The site on this DUF4442 domain-containing protein from Lysobacter poses a mixed chemical problem. An exposed strand edge offers backbone hydrogen bonds, the neighboring helices present nonpolar and aromatic side chains, and charges of both signs lie around them. All complexes described here are models, and the binding outcomes are predicted from them, not measured.

Target sequence: MRSWHERLLGDLSGSLRRLAFLPEAWRYRIVSTALGRQSRYFRTHRLRIVHIAPGRISIGAANHRSLRNRAGALHAMAASVAGEYAAALVVAQHLPRGARLLVKSVHADFRAPLRGDVQAQACIDPEQIGAACAGAGGRLRVAMKVIDATGKAPVRGHVDVVWSSPSSTQDTGP

Starting binder, a 79-residue minibinder: MKEDLDIRERGDSVIALYRAYDEDGEPIFAMFITFRGEDIKLSPEYYTDPSDLAYPEFYKAFDLAAEAYQALLERRRRS

Structure prediction before any mutation:
């Protein structure tokens, strides 16, 4: 069984290039559907890609009743998962074909309840990825936040992402 | 799948550690949860494929820790 990160992110940059002829909304819908087919985790949390840019990815999470806490807000775990995917994808889009990416850990600080539907946003400096990909692999602490329907970001944190170079076969042996 | 949930009160906080293991006793997932005031901190760590971790089991762990925190707040209000 492969890592969900491995299954979803093995050729994200290639997939985005192949879909570049489509309007942005269709491109995001197609990639979101494909991720949902390969990852129950993504699909169960009803996540959708909202925006893809070299330094920023936004993942939408609807305040669906199956994901609400008792107060009617999106459950903290669902918001954390949205942030995790935003961070994984913002890195993965810069990795070469065949690179392996793993989310090692997540940290999310919830300072107020989330109102309505949310968008998790992860940001990086794309130049950091370029330098890291020159080696056998890399790691990066990716900042993320969750913006709710009020426009505020009551959730902030980071995601620790690690990856290995595709020019190596060390990931297939002991 | 085996689960272990350790919930502790520490001052004005509740700290919970949820851990899940496979049939062979190898770790799958761990999550630290801290409640203080209105703040909640989540720190999940992944040891293997998390594709099945969208299940209510770790949501239940969060909810149990949240209940313990509400109980702490209620005790402090009475003092």

In the starting model, the binder's fourth strand pairs with the target's edge strand, while its first helix lies across target Tyr41, His75 and Met77. Each step is compared with the reference, the best design up to that point.

## Step 1: Tyr59Glu

Tyr59Glu probably leaves the binder holding the target less tightly, according to the prediction. In the binder's helix, Tyr59 rests against target His75 and Met77 and hydrogen-bonds to His45 and the backbone of Ala78. The variant cannot be placed reliably, so its contacts are unknown, but a charged carboxylate seems a poor substitute for that ring and hydroxyl.

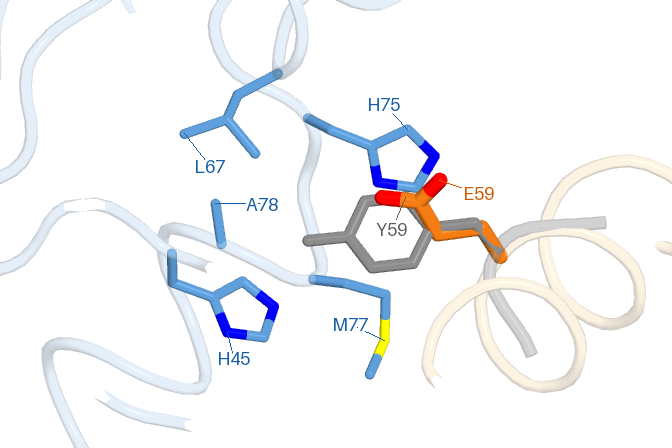
Tyr59Glu beside target His45, His75, Met77 and Ala78, with the old side chain gray, the new one orange and target residues blue. These views use one predicted model apiece and draw its polar contacts as dashes; some don't hold up in repeat predictions, and the text doesn't count them.

## Step 2: Arg10Glu

Consider Arg10Glu, which tends to improve predicted binding. Neither side chain at this position in the binder's first strand keeps a steady hold on the target, so contacts do not explain the gain. The replacement is carried forward into a new reference.

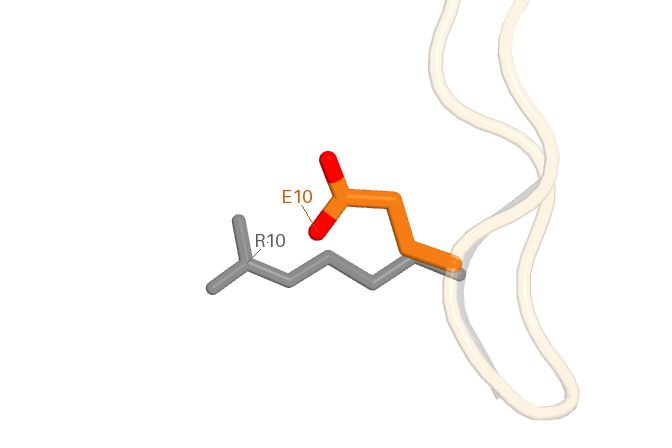
Arg10Glu, with no target residue near enough to draw.

## Step 3: Pro56Glu

Pro56Glu may render the binder about as potent as the reference in predicted binding. Neither residue at this helix position touches the target consistently. Elsewhere, binder Asp49 meets target Ser3 and binder Tyr55 meets target Tyr41, while binder Lys41 leaves target His107. These shifts bring no clear benefit, and proline stays.

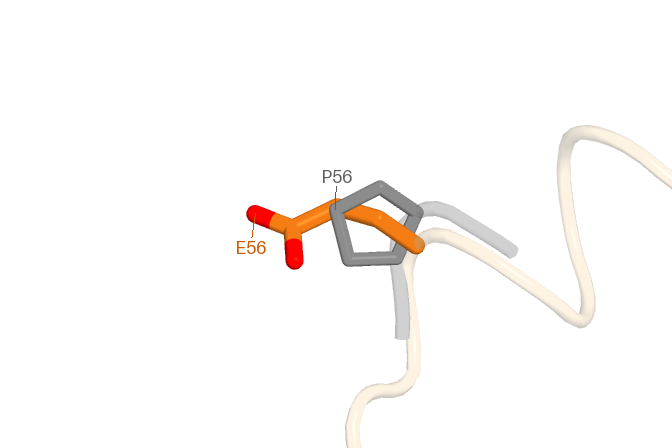
Pro56Glu, with no target residue within drawing range.

## Step 4: Tyr59Ser

The predicted affinity conferred by Tyr59Ser trails far behind that of the reference. The variant has no dependable placement on the target. Serine retains a hydroxyl, but is presumably too short to reach target His45 and Ala78 or to cover His75 and Met77.

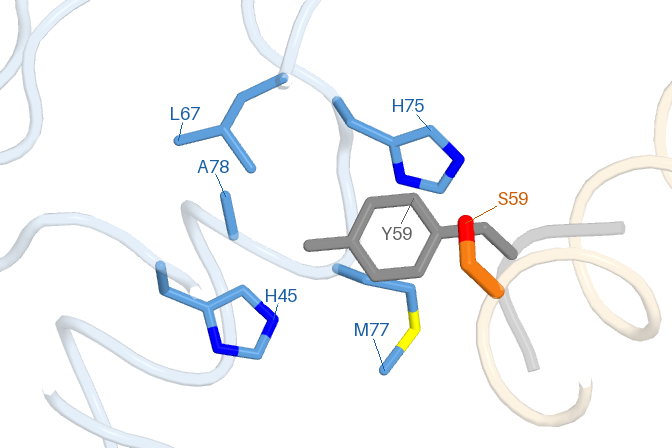
Tyr59Ser amid target His45, Leu67, His75, Met77 and Ala78.

## Step 5: Phe62Leu

The computed outcome of Phe62Leu for engagement of the target is a large loss. Phe62, one helical turn from Tyr59, lies against target His75, Ala76 and Met77. With leucine, the binding arrangement becomes uncertain, which suggests that this patch needs a broad, flat ring as well as nonpolar character.

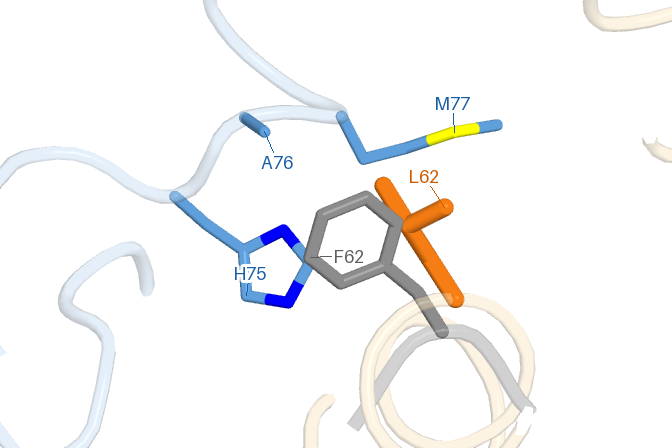
Phe62Leu next to target His75, Ala76 and Met77.

## Step 6: Ile40Tyr

Ile40Tyr leaves the design a weaker binder in the model. Like isoleucine, tyrosine at this fourth-strand position contacts target Phe110 and hydrogen-bonds to its backbone. It also reaches target Ala76, as binder Leu42 now does, but binder Lys41 loses its salt bridge to target Asp109. The bulkier ring may disturb the local fit despite touching more of the target.

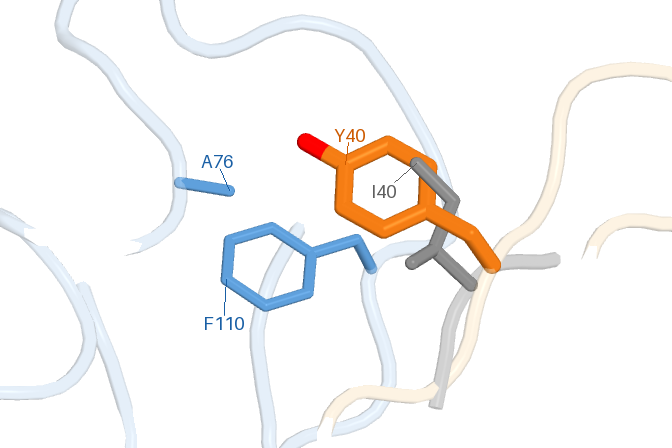
Ile40Tyr alongside target Ala76 and Phe110.

## Step 7: Leu42Ile

Leu42Ile probably loosens the binder's predicted grip on the target. Both isomers contact target Met77 and Phe110, but the backbone hydrogen bond to Ala108 disappears with isoleucine. So do the salt bridges from binder Asp39 and Lys41 to target Arg111 and Asp109, respectively. Branching next to the backbone may nudge the paired strands apart.

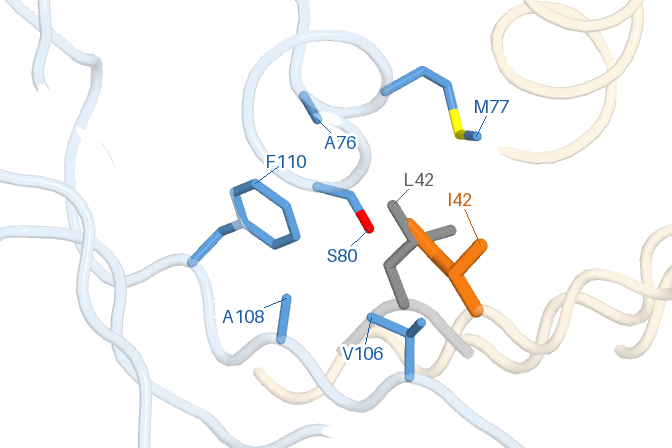
Leu42Ile among target Ala76, Met77, Ala108 and Phe110.

## Step 8: Thr48Ile

Consider Thr48Ile, which tends to worsen computed binding. Thr48, in the loop after the binder's fourth strand, only grazes target Trp4, and the variant's position on the target is unresolved. So faint a contact does little to explain the loss, though threonine may help shape the loop.

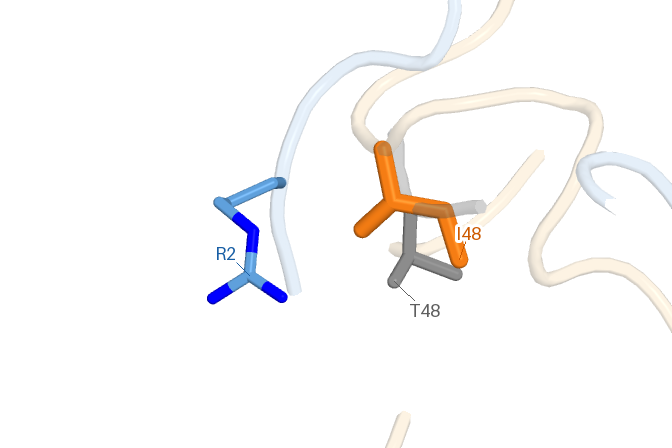
Thr48Ile near target Arg2.

## Step 9: Tyr59Glu

Tyr59Glu, now on the Arg10Glu background, may render the binder far less potent than the reference in predicted binding. Again no trustworthy complex emerges. The likely cost is the same as before: the ring's fit against target His75 and Met77, and the hydrogen bonds to His45 and Ala78.

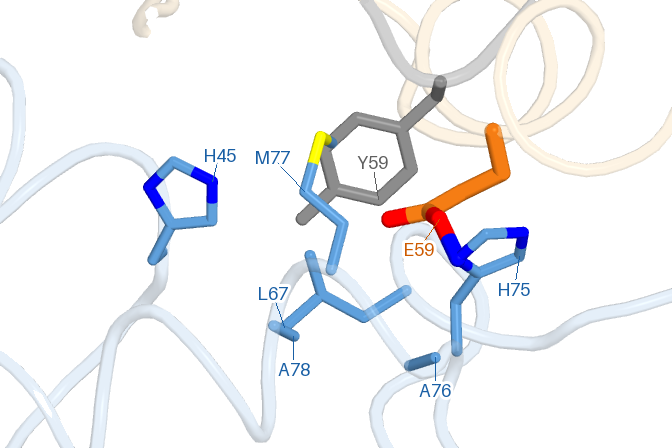
Tyr59Glu on the Arg10Glu background, with target His45, His75, Ala76, Met77 and Ala78.

## Step 10: Tyr46Phe

The modeled affinity conferred by Tyr46Phe falls short of the reference's. Tyr46, ending the binder's fourth strand, touches target Trp4, Tyr41 and Glu84 and hydrogen-bonds to the latter two. Phenylalanine stays against Glu84 and gains contact with Val103 and a backbone hydrogen bond to Lys104. Those gains apparently cannot offset the missing hydroxyl.

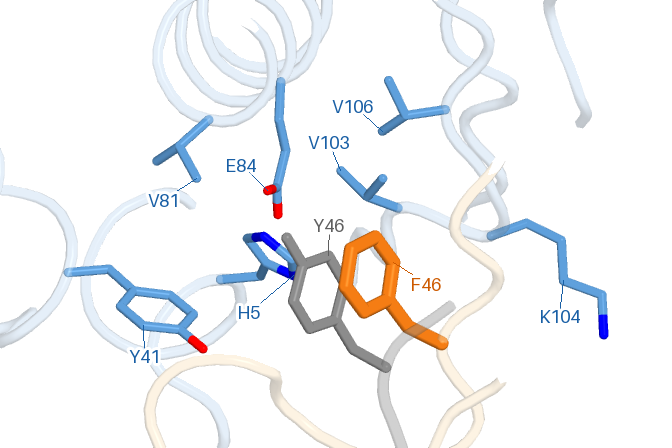
Tyr46Phe surrounded by target Tyr41, Val81, Glu84, Val103 and Lys104.

## Step 11: Tyr47Gly

For engagement of the target, the predicted outcome of Tyr47Gly is a severe loss. Binder Tyr47 has no persistent target contact, and the variant finds no reliable binding mode, so contacts offer no explanation. Glycine may make this loop too flexible to position the adjoining strand.

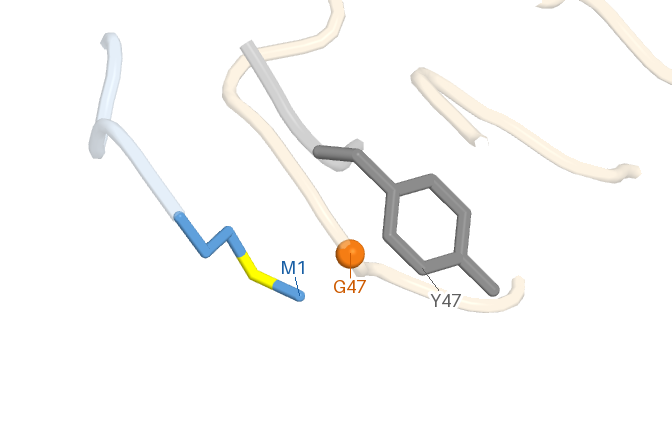
Tyr47Gly near target Met1, with the variant overlaid on the earlier design's pose.

## Step 12: Asp39Arg

Asp39Arg leaves the design a much stronger binder by prediction. In the fourth strand, Asp39 forms a salt bridge with target Arg111. Arginine bridges to target Asp109 instead, despite lying near the like charge of Arg111. Binder Lys41 gives up its own bridge to Asp109 while still touching it, and is no longer close to Arg111.

Farther along, binder Tyr46 gains contact with target Val103 and a backbone hydrogen bond to Lys104, while binder Pro50 leaves target Trp4. The new charge pairing may seat the whole strand better. This variant becomes the reference.

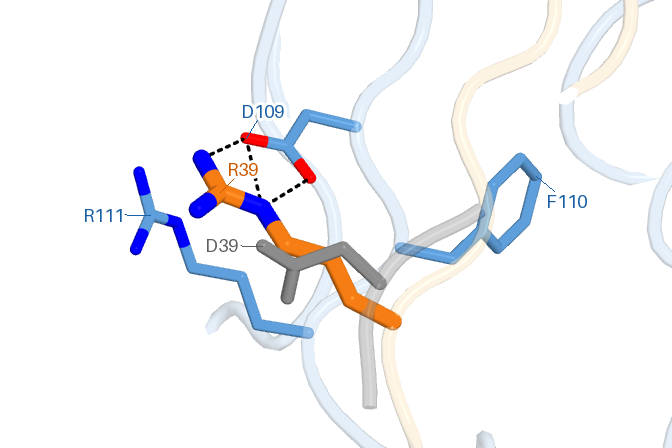
Asp39Arg beside target Asp109, Phe110 and Arg111.

## Step 13: Ser43Ala

Ser43Ala probably leaves the binder attached far less tightly, as modeled. Ser43, midway along the fourth strand, hydrogen-bonds to target His107, whereas alanine merely brushes Val106 and His107. Since only a hydroxyl is removed, that bond is the likely source of the difference.

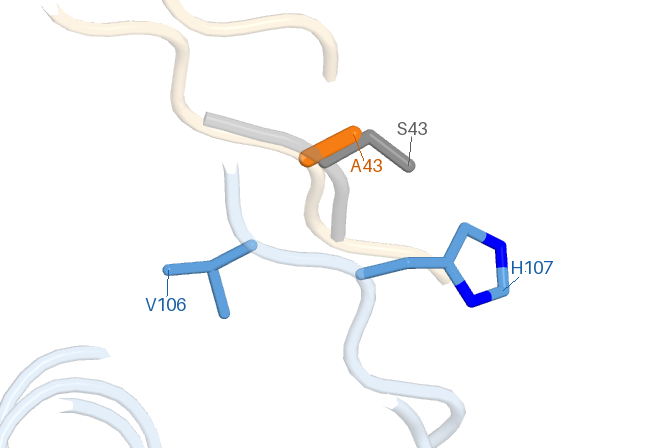
Ser43Ala opposite target Val106 and His107.

## Step 14: Leu42Ala

Consider Leu42Ala, which tends to worsen predicted binding sharply. Alanine keeps the backbone hydrogen bond to target Ala108 but no longer reaches Met77 or Phe110. Together with Leu42Ile, this suggests that the position needs both nonpolar bulk and a shape compatible with strand pairing.

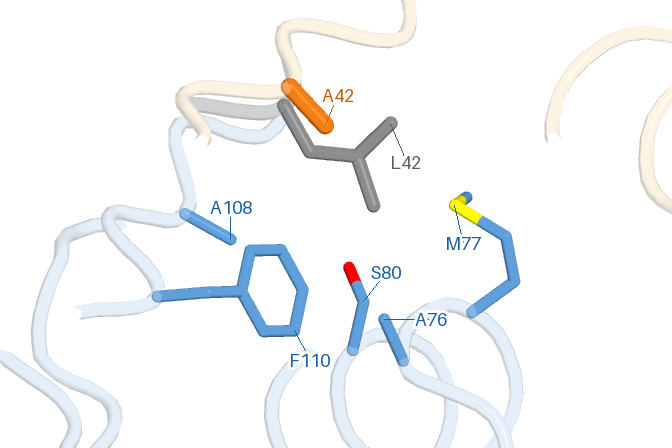
Leu42Ala facing target Met77, Ala108 and Phe110.

## Step 15: Tyr59Gln

Tyr59Gln may render the binder much less potent than the reference in computed binding. Glutamine only skims target His75 and Met77, and loses tyrosine's hydrogen bonds to His45 and the Ala78 backbone. Because a neutral side chain also fares poorly, charge alone is unlikely to explain the glutamate results. All the replacements here lack tyrosine's ring and reach.

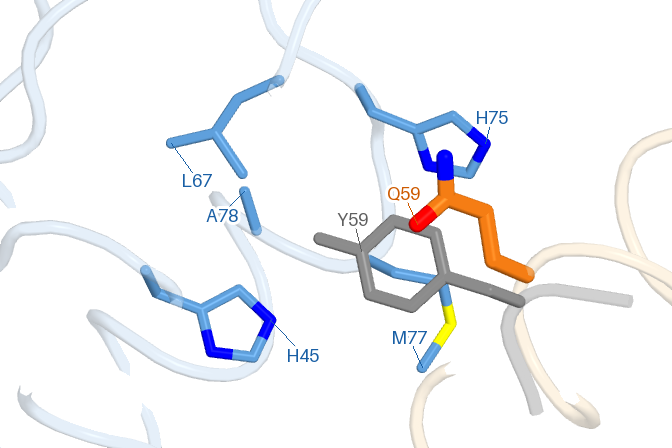
Tyr59Gln among target His45, Leu67, His75, Met77 and Ala78.

## The resulting design

The best design overall is Arg10Glu/Asp39Arg, predicted to bind far better than the start, with a confidently modeled interface.

Final sequence: MKEDLDIREEGDSVIALYRAYDEDGEPIFAMFITFRGERIKLSPEYYTDPSDLAYPEFYKAFDLAAEAYQALLERRRRS

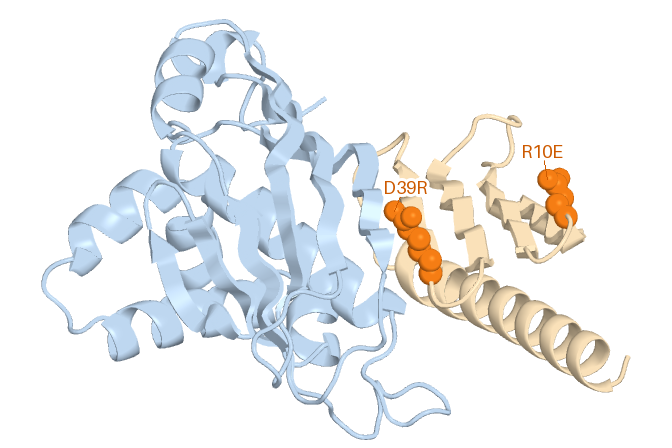
The whole final complex, with the target pale blue, the binder pale orange and the side chains that differ from the start as orange spheres.

## What this target wants

The predictions favor a binder strand paired with the target's edge, through backbone hydrogen bonds from binder Ile40, Leu42, Pro44 and Tyr46 to target Phe110, Ala108, Val106 and Lys104. Along that strand they favor arginine at 39 for target Asp109, isoleucine over tyrosine at 40, and leucine at 42 to fill the space by target Met77 and Phe110. Hydroxyls are preferred at 43, for target His107, and at 46, for target Glu84.

On the binder's helix, they favor the aromatic rings of Tyr59 and Phe62 over target His75 and Met77, with Tyr59 also hydrogen-bonding to target His45 and Ala78. Glutamate is preferred to arginine at binder position 10, for reasons the contacts do not reveal.

The models argue against trading those rings for smaller side chains, removing the hydroxyls, or shortening Leu42 or moving its branch point. They also counsel care with binder Tyr47 and Thr48, where replacements weaken predicted binding even though the original residues have little contact with the target.